Interviewer: The target is flagellar protein FliS from Bacillus sp. FJAT-27225: MDIETLEELLLGNTGLLISLRMGDGVQQVKVSQIIEVIDHLSEEWAESESIPKKAANLFVDLYAAAYSTLGLYSEEEMIRIEDAVDKIMDSVRKCWSDKTV

The starting antibody Fv, numbered sequentially along each chain, is: VH: QVQLVQSGAEVKKPGASVKVSCKASGYISRLDLISWVRQAPGQGLEWMGWIFLYNGATSYNQKLQGRVTMTTDTSTSTAYMELRSLRSDDTAVYYCARNRLTGHISFDYWGQGTLVTVSS VL: DIVMTQSPDSLAVSLGERATINCKSSQSLYVSEKGINALTWYQQKPGQPPKLLIYWASTRESGVPDRFSGSGSGTDFTLTISSLQAEDVAVYYCQSTRSVNLTFGQGTKLEIK

Structure prediction before any mutation:
Amino acid sequence: MDIETLEELLLGNTGLLISLRMGDGVQQVKVSQIIEVIDHLSEEWAESESIPKKAANLFVDLYAAAYSTLGLYSEEEMIRIEDAVDKIMDSVRKCWSDKTV
Amino acid sequence: QVQLVQSGAEVKKPGASVKVSCKASGYISRLDLISWVRQAPGQGLEWMGWIFLYNGATSYNQKLQGRVTMTTDTSTSTAYMELRSLRSDDTAVYYCARNRLTGHISFDYWGQGTLVTVSS
Amino acid sequence: DIVMTQSPDSLAVSLGERATINCKSSQSLYVSEKGINALTWYQQKPGQPPKLLIYWASTRESGVPDRFSGSGSGTDFTLTISSLQAEDVAVYYCQSTRSVNLTFGQGTKLEIK
Repeated sequence: MDIETLEELLLGNTGLLISLRMGDGVQQVKVSQIIEVIDHLSEEWAESESIPKKAANLFVDLYAAAYSTLGLYSEEEMIRIEDAVDKIMDSVRKCWSDKTV
Repeated sequence: QVQLVQSGAEVKKPGASVKVSCKASGYISRLDLISWVRQAPGQGLEWMGWIFLYNGATSYNQKLQGRVTMTTDTSTSTAYMELRSLRSDDTAVYYCARNRLTGHISFDYWGQGTLVTVSS
Repeated sequence: DIVMTQSPDSLAVSLGERATINCKSSQSLYVSEKGINALTWYQQKPGQPPKLLIYWASTRESGVPDRFSGSGSGTDFTLTISSLQAEDVAVYYCQSTRSVNLTFGQGTKLEIK
């Protein structure tokens, strides 16, 4: 469970952001895998004052790239996509939240 | 700041294939798409499909399915469109264009166009 | 596929006068979660590739003069040039971005009367 795994889940040929842009929608198994990897990385970084630049590069456009695809989908699909992205972003925000500091 | 430069005009016979290139320079995000759009003489624009320059993932216009193949060469930032089994009604200017990473899904940069003429 | 129909096919307008081009879609282009319409306008001058003019039905691309405006919602859209200039002679296309099949209108040729 590392940053290279997260990159493949987001930007690989069947990655979340690629599938969304291609009109293939969101798969909940993929969403769960992404959340699991991000939550693991968040725990790994919990004692650090920083996160890797590669992680920041993956996160900076994640919401905006996913959100930009909503217009390709039906209203029901848009709601599912938005919910999935919101859950992913909850995990992303943990990566720079200090629980105690 | 982004530039898209296409290969030169081509003359082909019916039944042949053509491969048009589109070299991107300037800033291109990993999530930006290259689309191909064609325009027959005196006619409107027809979207042919799009491809991620980064990983080669594609989506094609269903009307052209089976005759069009889009590929990339990431080492040269070049997208390719190949149209097979050419017919006279494939005579057109073929454009490549960029789709944005975020915000709207519109074509903000266009190549200069490549004229493909199919004649016996 | 979403069918895009423009009207008129061509029009001639005197310099400094108002030009109006209409675009109708076979399905609604409204995107409720974003509060926008997935409709784009392009300008194609003779011998040139198309140029992005307006996205989301009413938002001008950077560098586009403010005499160009877009309006409409759902299935009915309008491109307006408030005061026609000589350099505005072009074919104008609307495009749906409401589905993966990015379909264009047939185009409207604008000439100077």

Designer: All structures and outcomes here are computed predictions, untested by experiment.

Interviewer: Does heavy F52N with light K34T reduce binding?

Designer: Yes, predicted binding falls sharply. Originally, heavy Phe52 in CDR-H2 lies against target Ile18, Arg21 and Met22, and light Lys34 in CDR-L1 against target Tyr67 and Leu70. This candidate cannot be placed reliably, so its contacts are unknown. The starting design remains our reference.

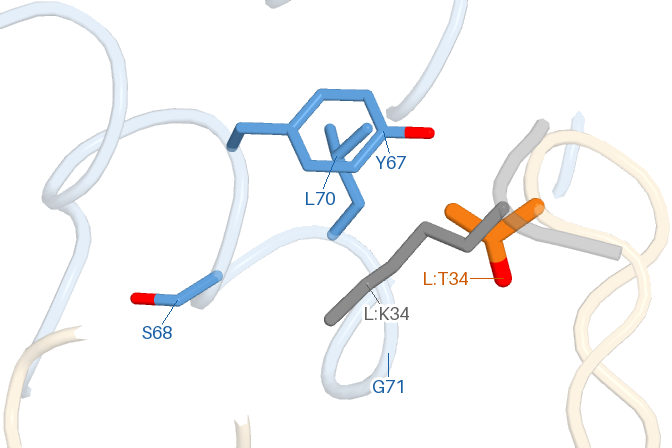
Light K34T, old side chain gray and new orange, with target Tyr67 and Leu70 in blue. Here and below, any dashes link polar atoms that lie close in one sampled model; the text follows the consensus of the predictions, so the two can differ.

Interviewer: If the reference acquires heavy F52N and L101I, which way would binding move?

Designer: Far downward, most likely. Heavy Leu101 in CDR-H3 normally touches target Asp61 and Ala65, but the new pose is again uncertain. The shared F52N is a suspect, though neither candidate isolates it.

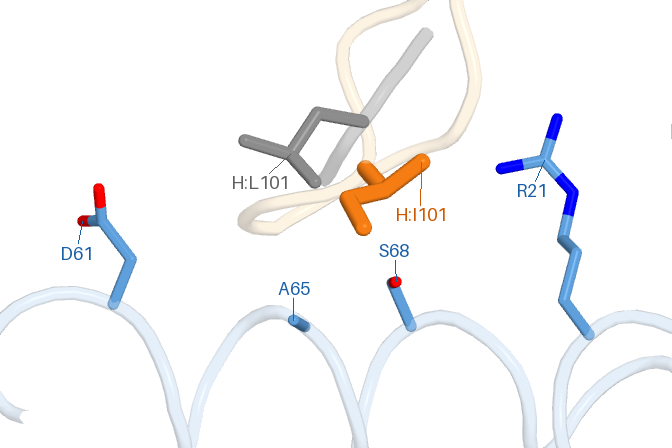
Heavy L101I with target Arg21, Asp61 and Ala65.

Interviewer: Should I expect heavy Y54M and N99E to leave binding intact, or change it?

Designer: Expect a change for the better, making this the reference. In CDR-H2, tyrosine only grazes target Leu11, whereas methionine packs against it and target Glu7. In CDR-H3, glutamate turns a marginal contact with target Arg21 into a salt bridge. Flexible packing, charge pairing or both may outweigh the contacts lost by heavy Leu33 and Phe52.

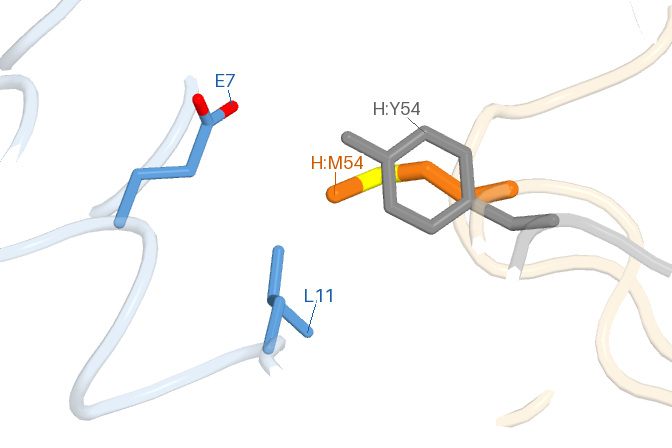
Heavy Y54M with target Glu7 and Leu11.

Interviewer: Choose one label for heavy F52I with N55S: beneficial, detrimental or neutral.

Designer: Strongly detrimental, as modelled. Isoleucine still reaches target Ile18, but serine loses asparagine's hydrogen bonds to target Asn13 and the Leu11 backbone, perhaps because it is shorter. Neighbouring heavy Met54 also loses its packing.

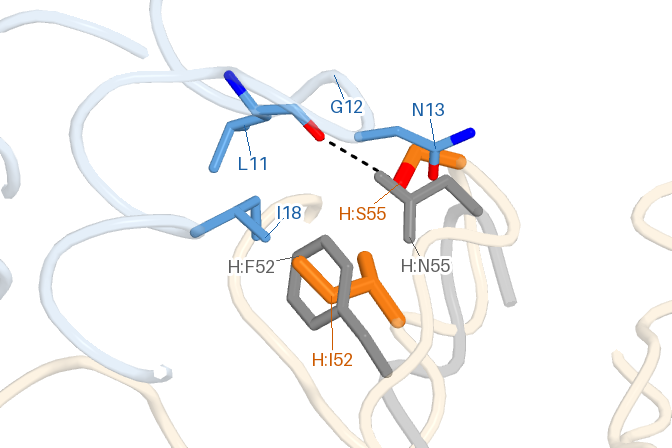
Heavy N55S and F52I with target Leu11, Asn13 and Ile18.

Interviewer: Pick the word for binding with light R98Q: stronger or weaker?

Designer: Weaker, by prediction. This CDR-L3 arginine hydrogen-bonds to the backbone of target Gly71 and Tyr73, at a helix end. Glutamine merely brushes that region, probably lacking the reach to make those bonds.

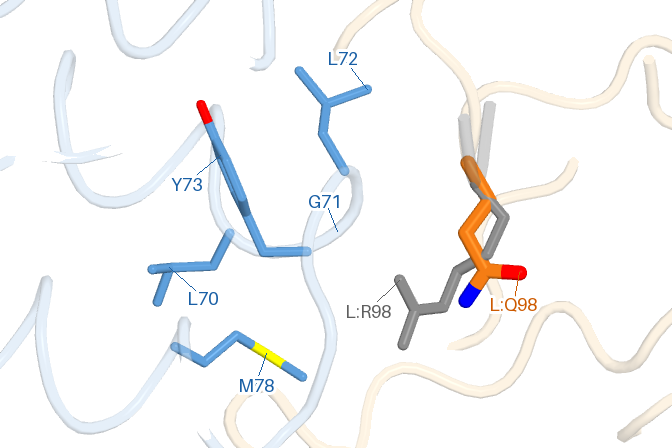
Light R98Q with target Gly71, Leu72 and Tyr73.

Interviewer: Does heavy L33F reduce binding?

Designer: No, predicted binding increases, and the mutation joins the reference. Leucine at this CDR-H1 position scarcely reaches target Arg21, while phenylalanine rests against both it and target Ile18. The ring plausibly fills spare room, and aromatic faces pair well with arginine.

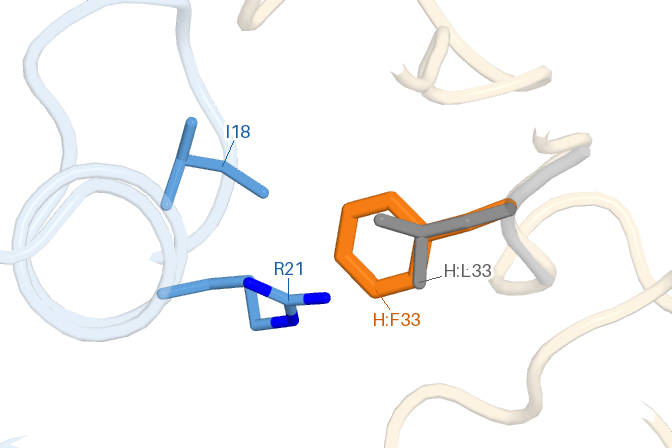
Heavy L33F with target Ile18 and Arg21.

Interviewer: Suppose the reference acquires heavy R30N and F33T. Where does binding go?

Designer: Steeply down, in the prediction. Heavy Arg30 gives up its salt bridge to target Glu7, and the ring against target Ile18 and Arg21 disappears. Neither smaller replacement holds a steady contact, so CDR-H1 loses two footholds together.

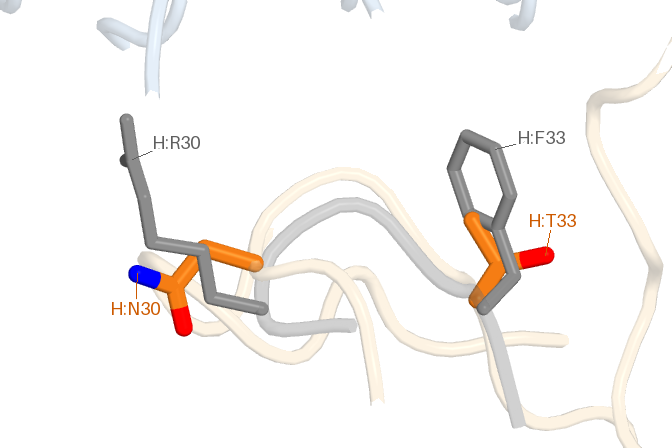
Heavy R30N and F33T, with the old binder laid onto the new pose and no target residue near enough to draw.

Interviewer: Should heavy T102I with light T97H leave binding intact, or change it?

Designer: Expect a large change for the worse. Isoleucine keeps threonine's contacts with target Asp61, Ala64 and Ala65, and light position 97 in CDR-L3 stays peripheral. However, heavy Ile105 comes away from target Arg21 and Leu72, so added bulk may displace CDR-H3.

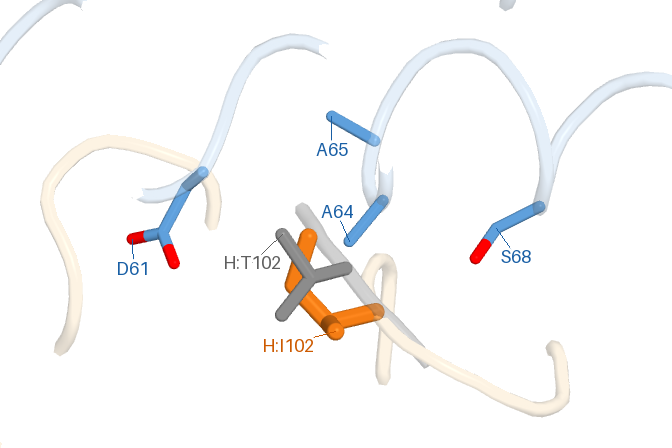
Heavy T102I with target Asp61, Ala64 and Ala65.

Interviewer: Is heavy R100Q with T102A beneficial, detrimental or neutral?

Designer: Beneficial, as computed, and both enter the reference. Heavy position 100 has no stable contact before or after, and alanine meets the same three target residues as threonine, so contacts don't explain the gain. A small side chain may sit more comfortably against the helix, but either mutation could be responsible.

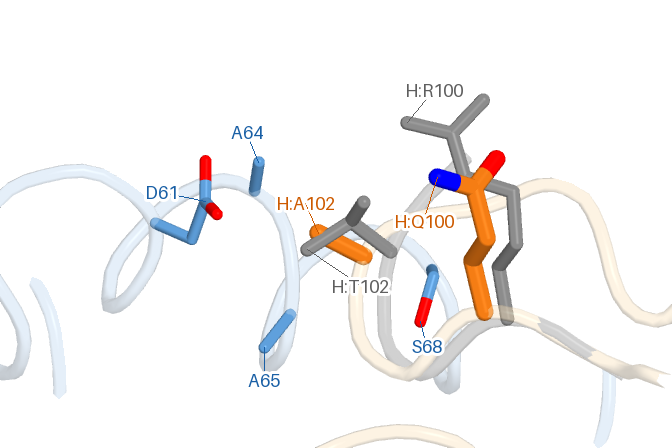
Heavy T102A and R100Q with target Asp61, Ala64 and Ala65.

Interviewer: Stronger or weaker with heavy F52I and light E33L?

Designer: Much weaker, by prediction. In CDR-L1, leucine removes a negative charge near target Glu75 and Glu82 and lies against target Met78 and Ile79, which looks favorable. But heavy Ile52 loses phenylalanine's contact with target Leu11, and heavy Phe33 and Met54 shed contacts too. Losing the ring may loosen that whole cluster.

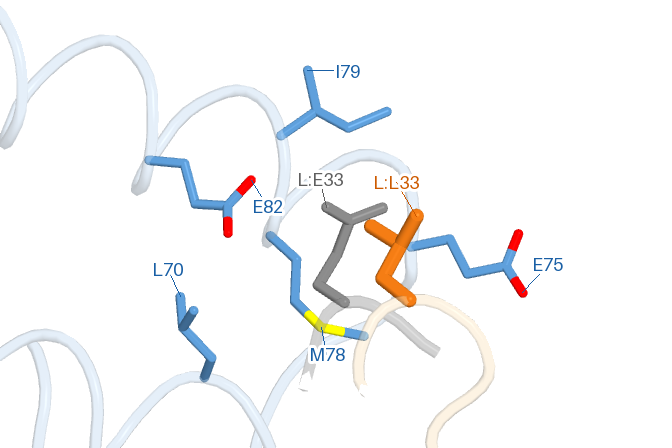
Light E33L with target Glu75, Met78, Ile79 and Glu82.

Interviewer: Does light K34L reduce binding?

Designer: No, predicted binding holds, and the reference keeps lysine. Leucine loses a hydrogen bond to the target Tyr67 backbone but preserves packing against target Tyr67 and Leu70. That suggests lysine's hydrocarbon stretch matters more than its charge.

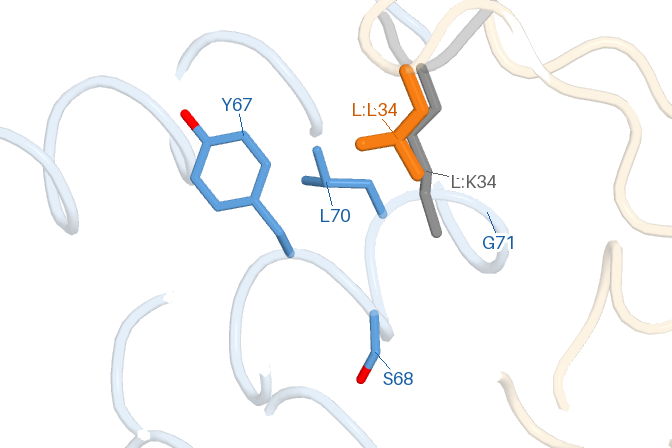
Light K34L with target Tyr67 and Leu70.

Interviewer: If the reference takes heavy A102L, which direction would binding move?

Designer: Far downward, most likely. Leucine retains target Asp61 and Ala65 but loses Ala64, while heavy Ile105 leaves target Arg21. With only one mutation involved, I infer that this spot against the helix has little room for bulk.

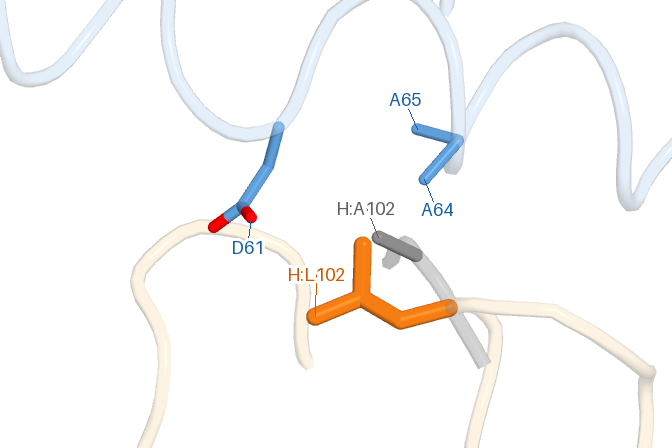
Heavy A102L with target Asp61, Ala64 and Ala65.

Interviewer: Would heavy F52P and A102V leave binding intact, or change it?

Designer: They are predicted to worsen it greatly. Proline keeps target Ile18 but loses Leu11, and valine retains only target Asp61 among alanine's partners. Both the missing ring and the branching beside the helix could contribute.

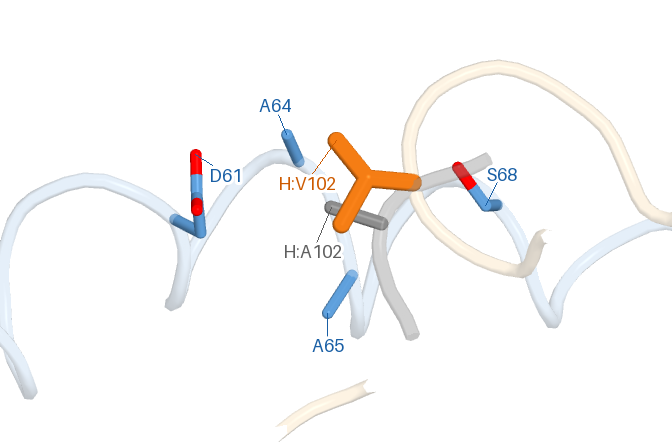
Heavy A102V with target Asp61, Ala64 and Ala65.

Interviewer: Which label fits light R98L: beneficial, detrimental or neutral?

Designer: Severely detrimental, as modelled. Leucine still touches target Gly71, but its side chain cannot donate arginine's hydrogen bonds to the target backbone at Gly71 and Tyr73. Nonpolar contact alone seems a poor substitute.

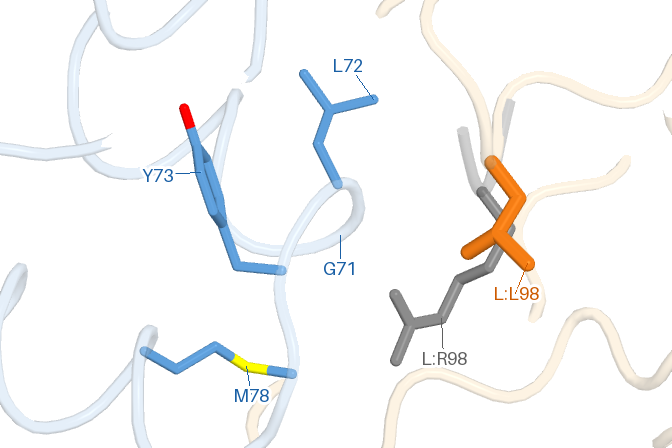
Light R98L with target Gly71 and Tyr73.

Interviewer: Is binding stronger or weaker with heavy A57M and light S99Y?

Designer: Far weaker, by prediction. Both small residues start with only glancing contacts. Methionine in CDR-H2 now meets target Asn13 and Met22, while tyrosine in CDR-L3 meets target Leu72 and forms a backbone hydrogen bond with target Gly71. Yet heavy Phe33 loses target Ile18, and heavy Ile105 loses target Arg21. The new contacts may come at the expense of better ones.

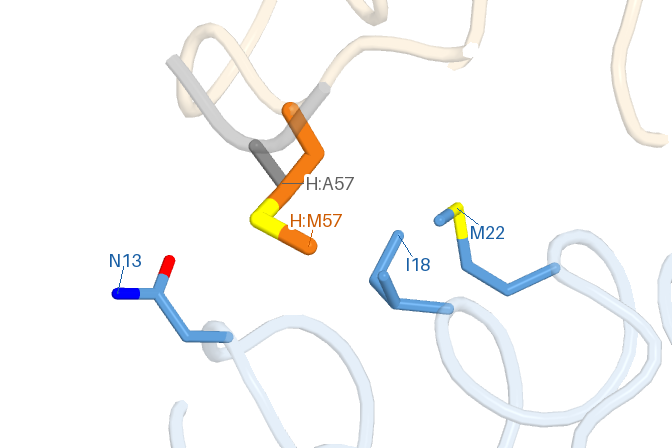
Heavy A57M with target Asn13, Ile18 and Met22.

Interviewer: Does heavy M54Y with light K34L reduce binding?

Designer: Yes, computed binding drops. Tyrosine touches target Glu7 and Leu11 as methionine does, and leucine again keeps its packing without lysine's hydrogen bond. Since light K34L alone is about neutral, tyrosine is the likelier cause, though its contacts don't show why.

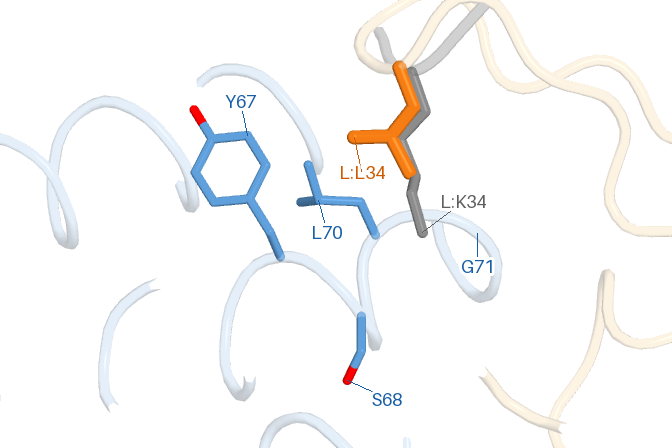
Light K34L with target Tyr67, Ser68 and Leu70.

Interviewer: Imagine the reference with heavy F33I and light R98F. Which way does binding move?

Designer: A long way down, as predicted. Isoleucine keeps target Arg21 but loses Ile18. Light Phe98 only skims target Gly71 and Leu72, without arginine's hydrogen bonds. That fits the other replacements of light Arg98, although both mutations may cost something.

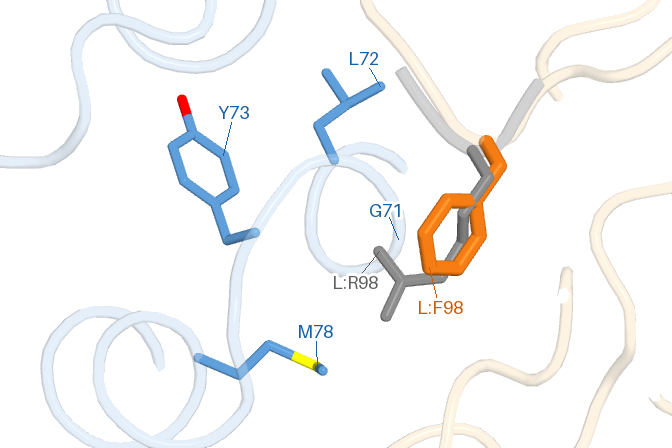
Light R98F with target Gly71, Leu72 and Tyr73.

Interviewer: Should I expect heavy L101S and G103R to preserve binding, or change it?

Designer: Expect it to become much worse. Serine keeps the backbone hydrogen bond to target Ser68 but loses leucine's packing against target Ala65. Arginine, like glycine, hardly engages target Ser68, and heavy Ala102 between them loses target Ala64 and Ala65. The loop probably fits the helix less closely.

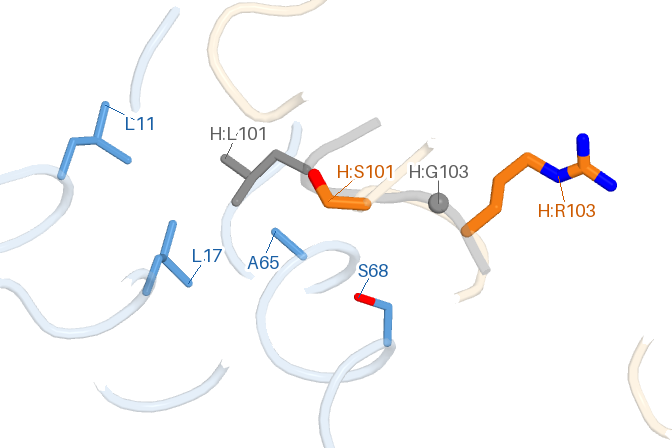
Heavy L101S and G103R with target Ala65 and Ser68.

Interviewer: Which design is best overall?

Designer: The one carrying heavy L33F, Y54M, N99E, R100Q and T102A. It is predicted to bind far better than the start, with a confidently modelled interface: VH: QVQLVQSGAEVKKPGASVKVSCKASGYISRLDFISWVRQAPGQGLEWMGWIFLMNGATSYNQKLQGRVTMTTDTSTSTAYMELRSLRSDDTAVYYCAREQLAGHISFDYWGQGTLVTVSS VL: DIVMTQSPDSLAVSLGERATINCKSSQSLYVSEKGINALTWYQQKPGQPPKLLIYWASTRESGVPDRFSGSGSGTDFTLTISSLQAEDVAVYYCQSTRSVNLTFGQGTKLEIK

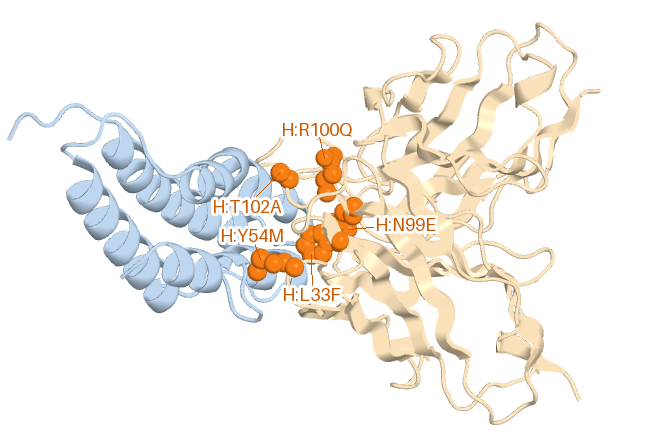
The final complex, target pale blue and binder pale orange, with side chains that differ from the start as orange spheres.

Interviewer: What does this target want from a binder?

Designer: Around target Leu11, Ile18 and Arg21, the predictions favor aromatic rings at heavy 33 and 52, with flexible methionine at heavy 54. The best design surrounds these with polar partners: heavy Arg30 for target Glu7, heavy Glu99 for target Arg21, and heavy Asn55 for target Asn13 and the Leu11 backbone. Most of these change only in pairs, so their individual worth is less certain.

Along the target helix bearing Ala64 and Ala65, the predictions favor leucine at heavy 101 beside a small residue at heavy 102. At the helix end, they favor light Arg98 donating hydrogen bonds to the target backbone, while light 34 accepts either lysine or leucine.

They argue against removing those rings, replacing light Arg98, adding bulk at heavy 102, or enlarging heavy 57 and light 99 together, even when new contacts appear.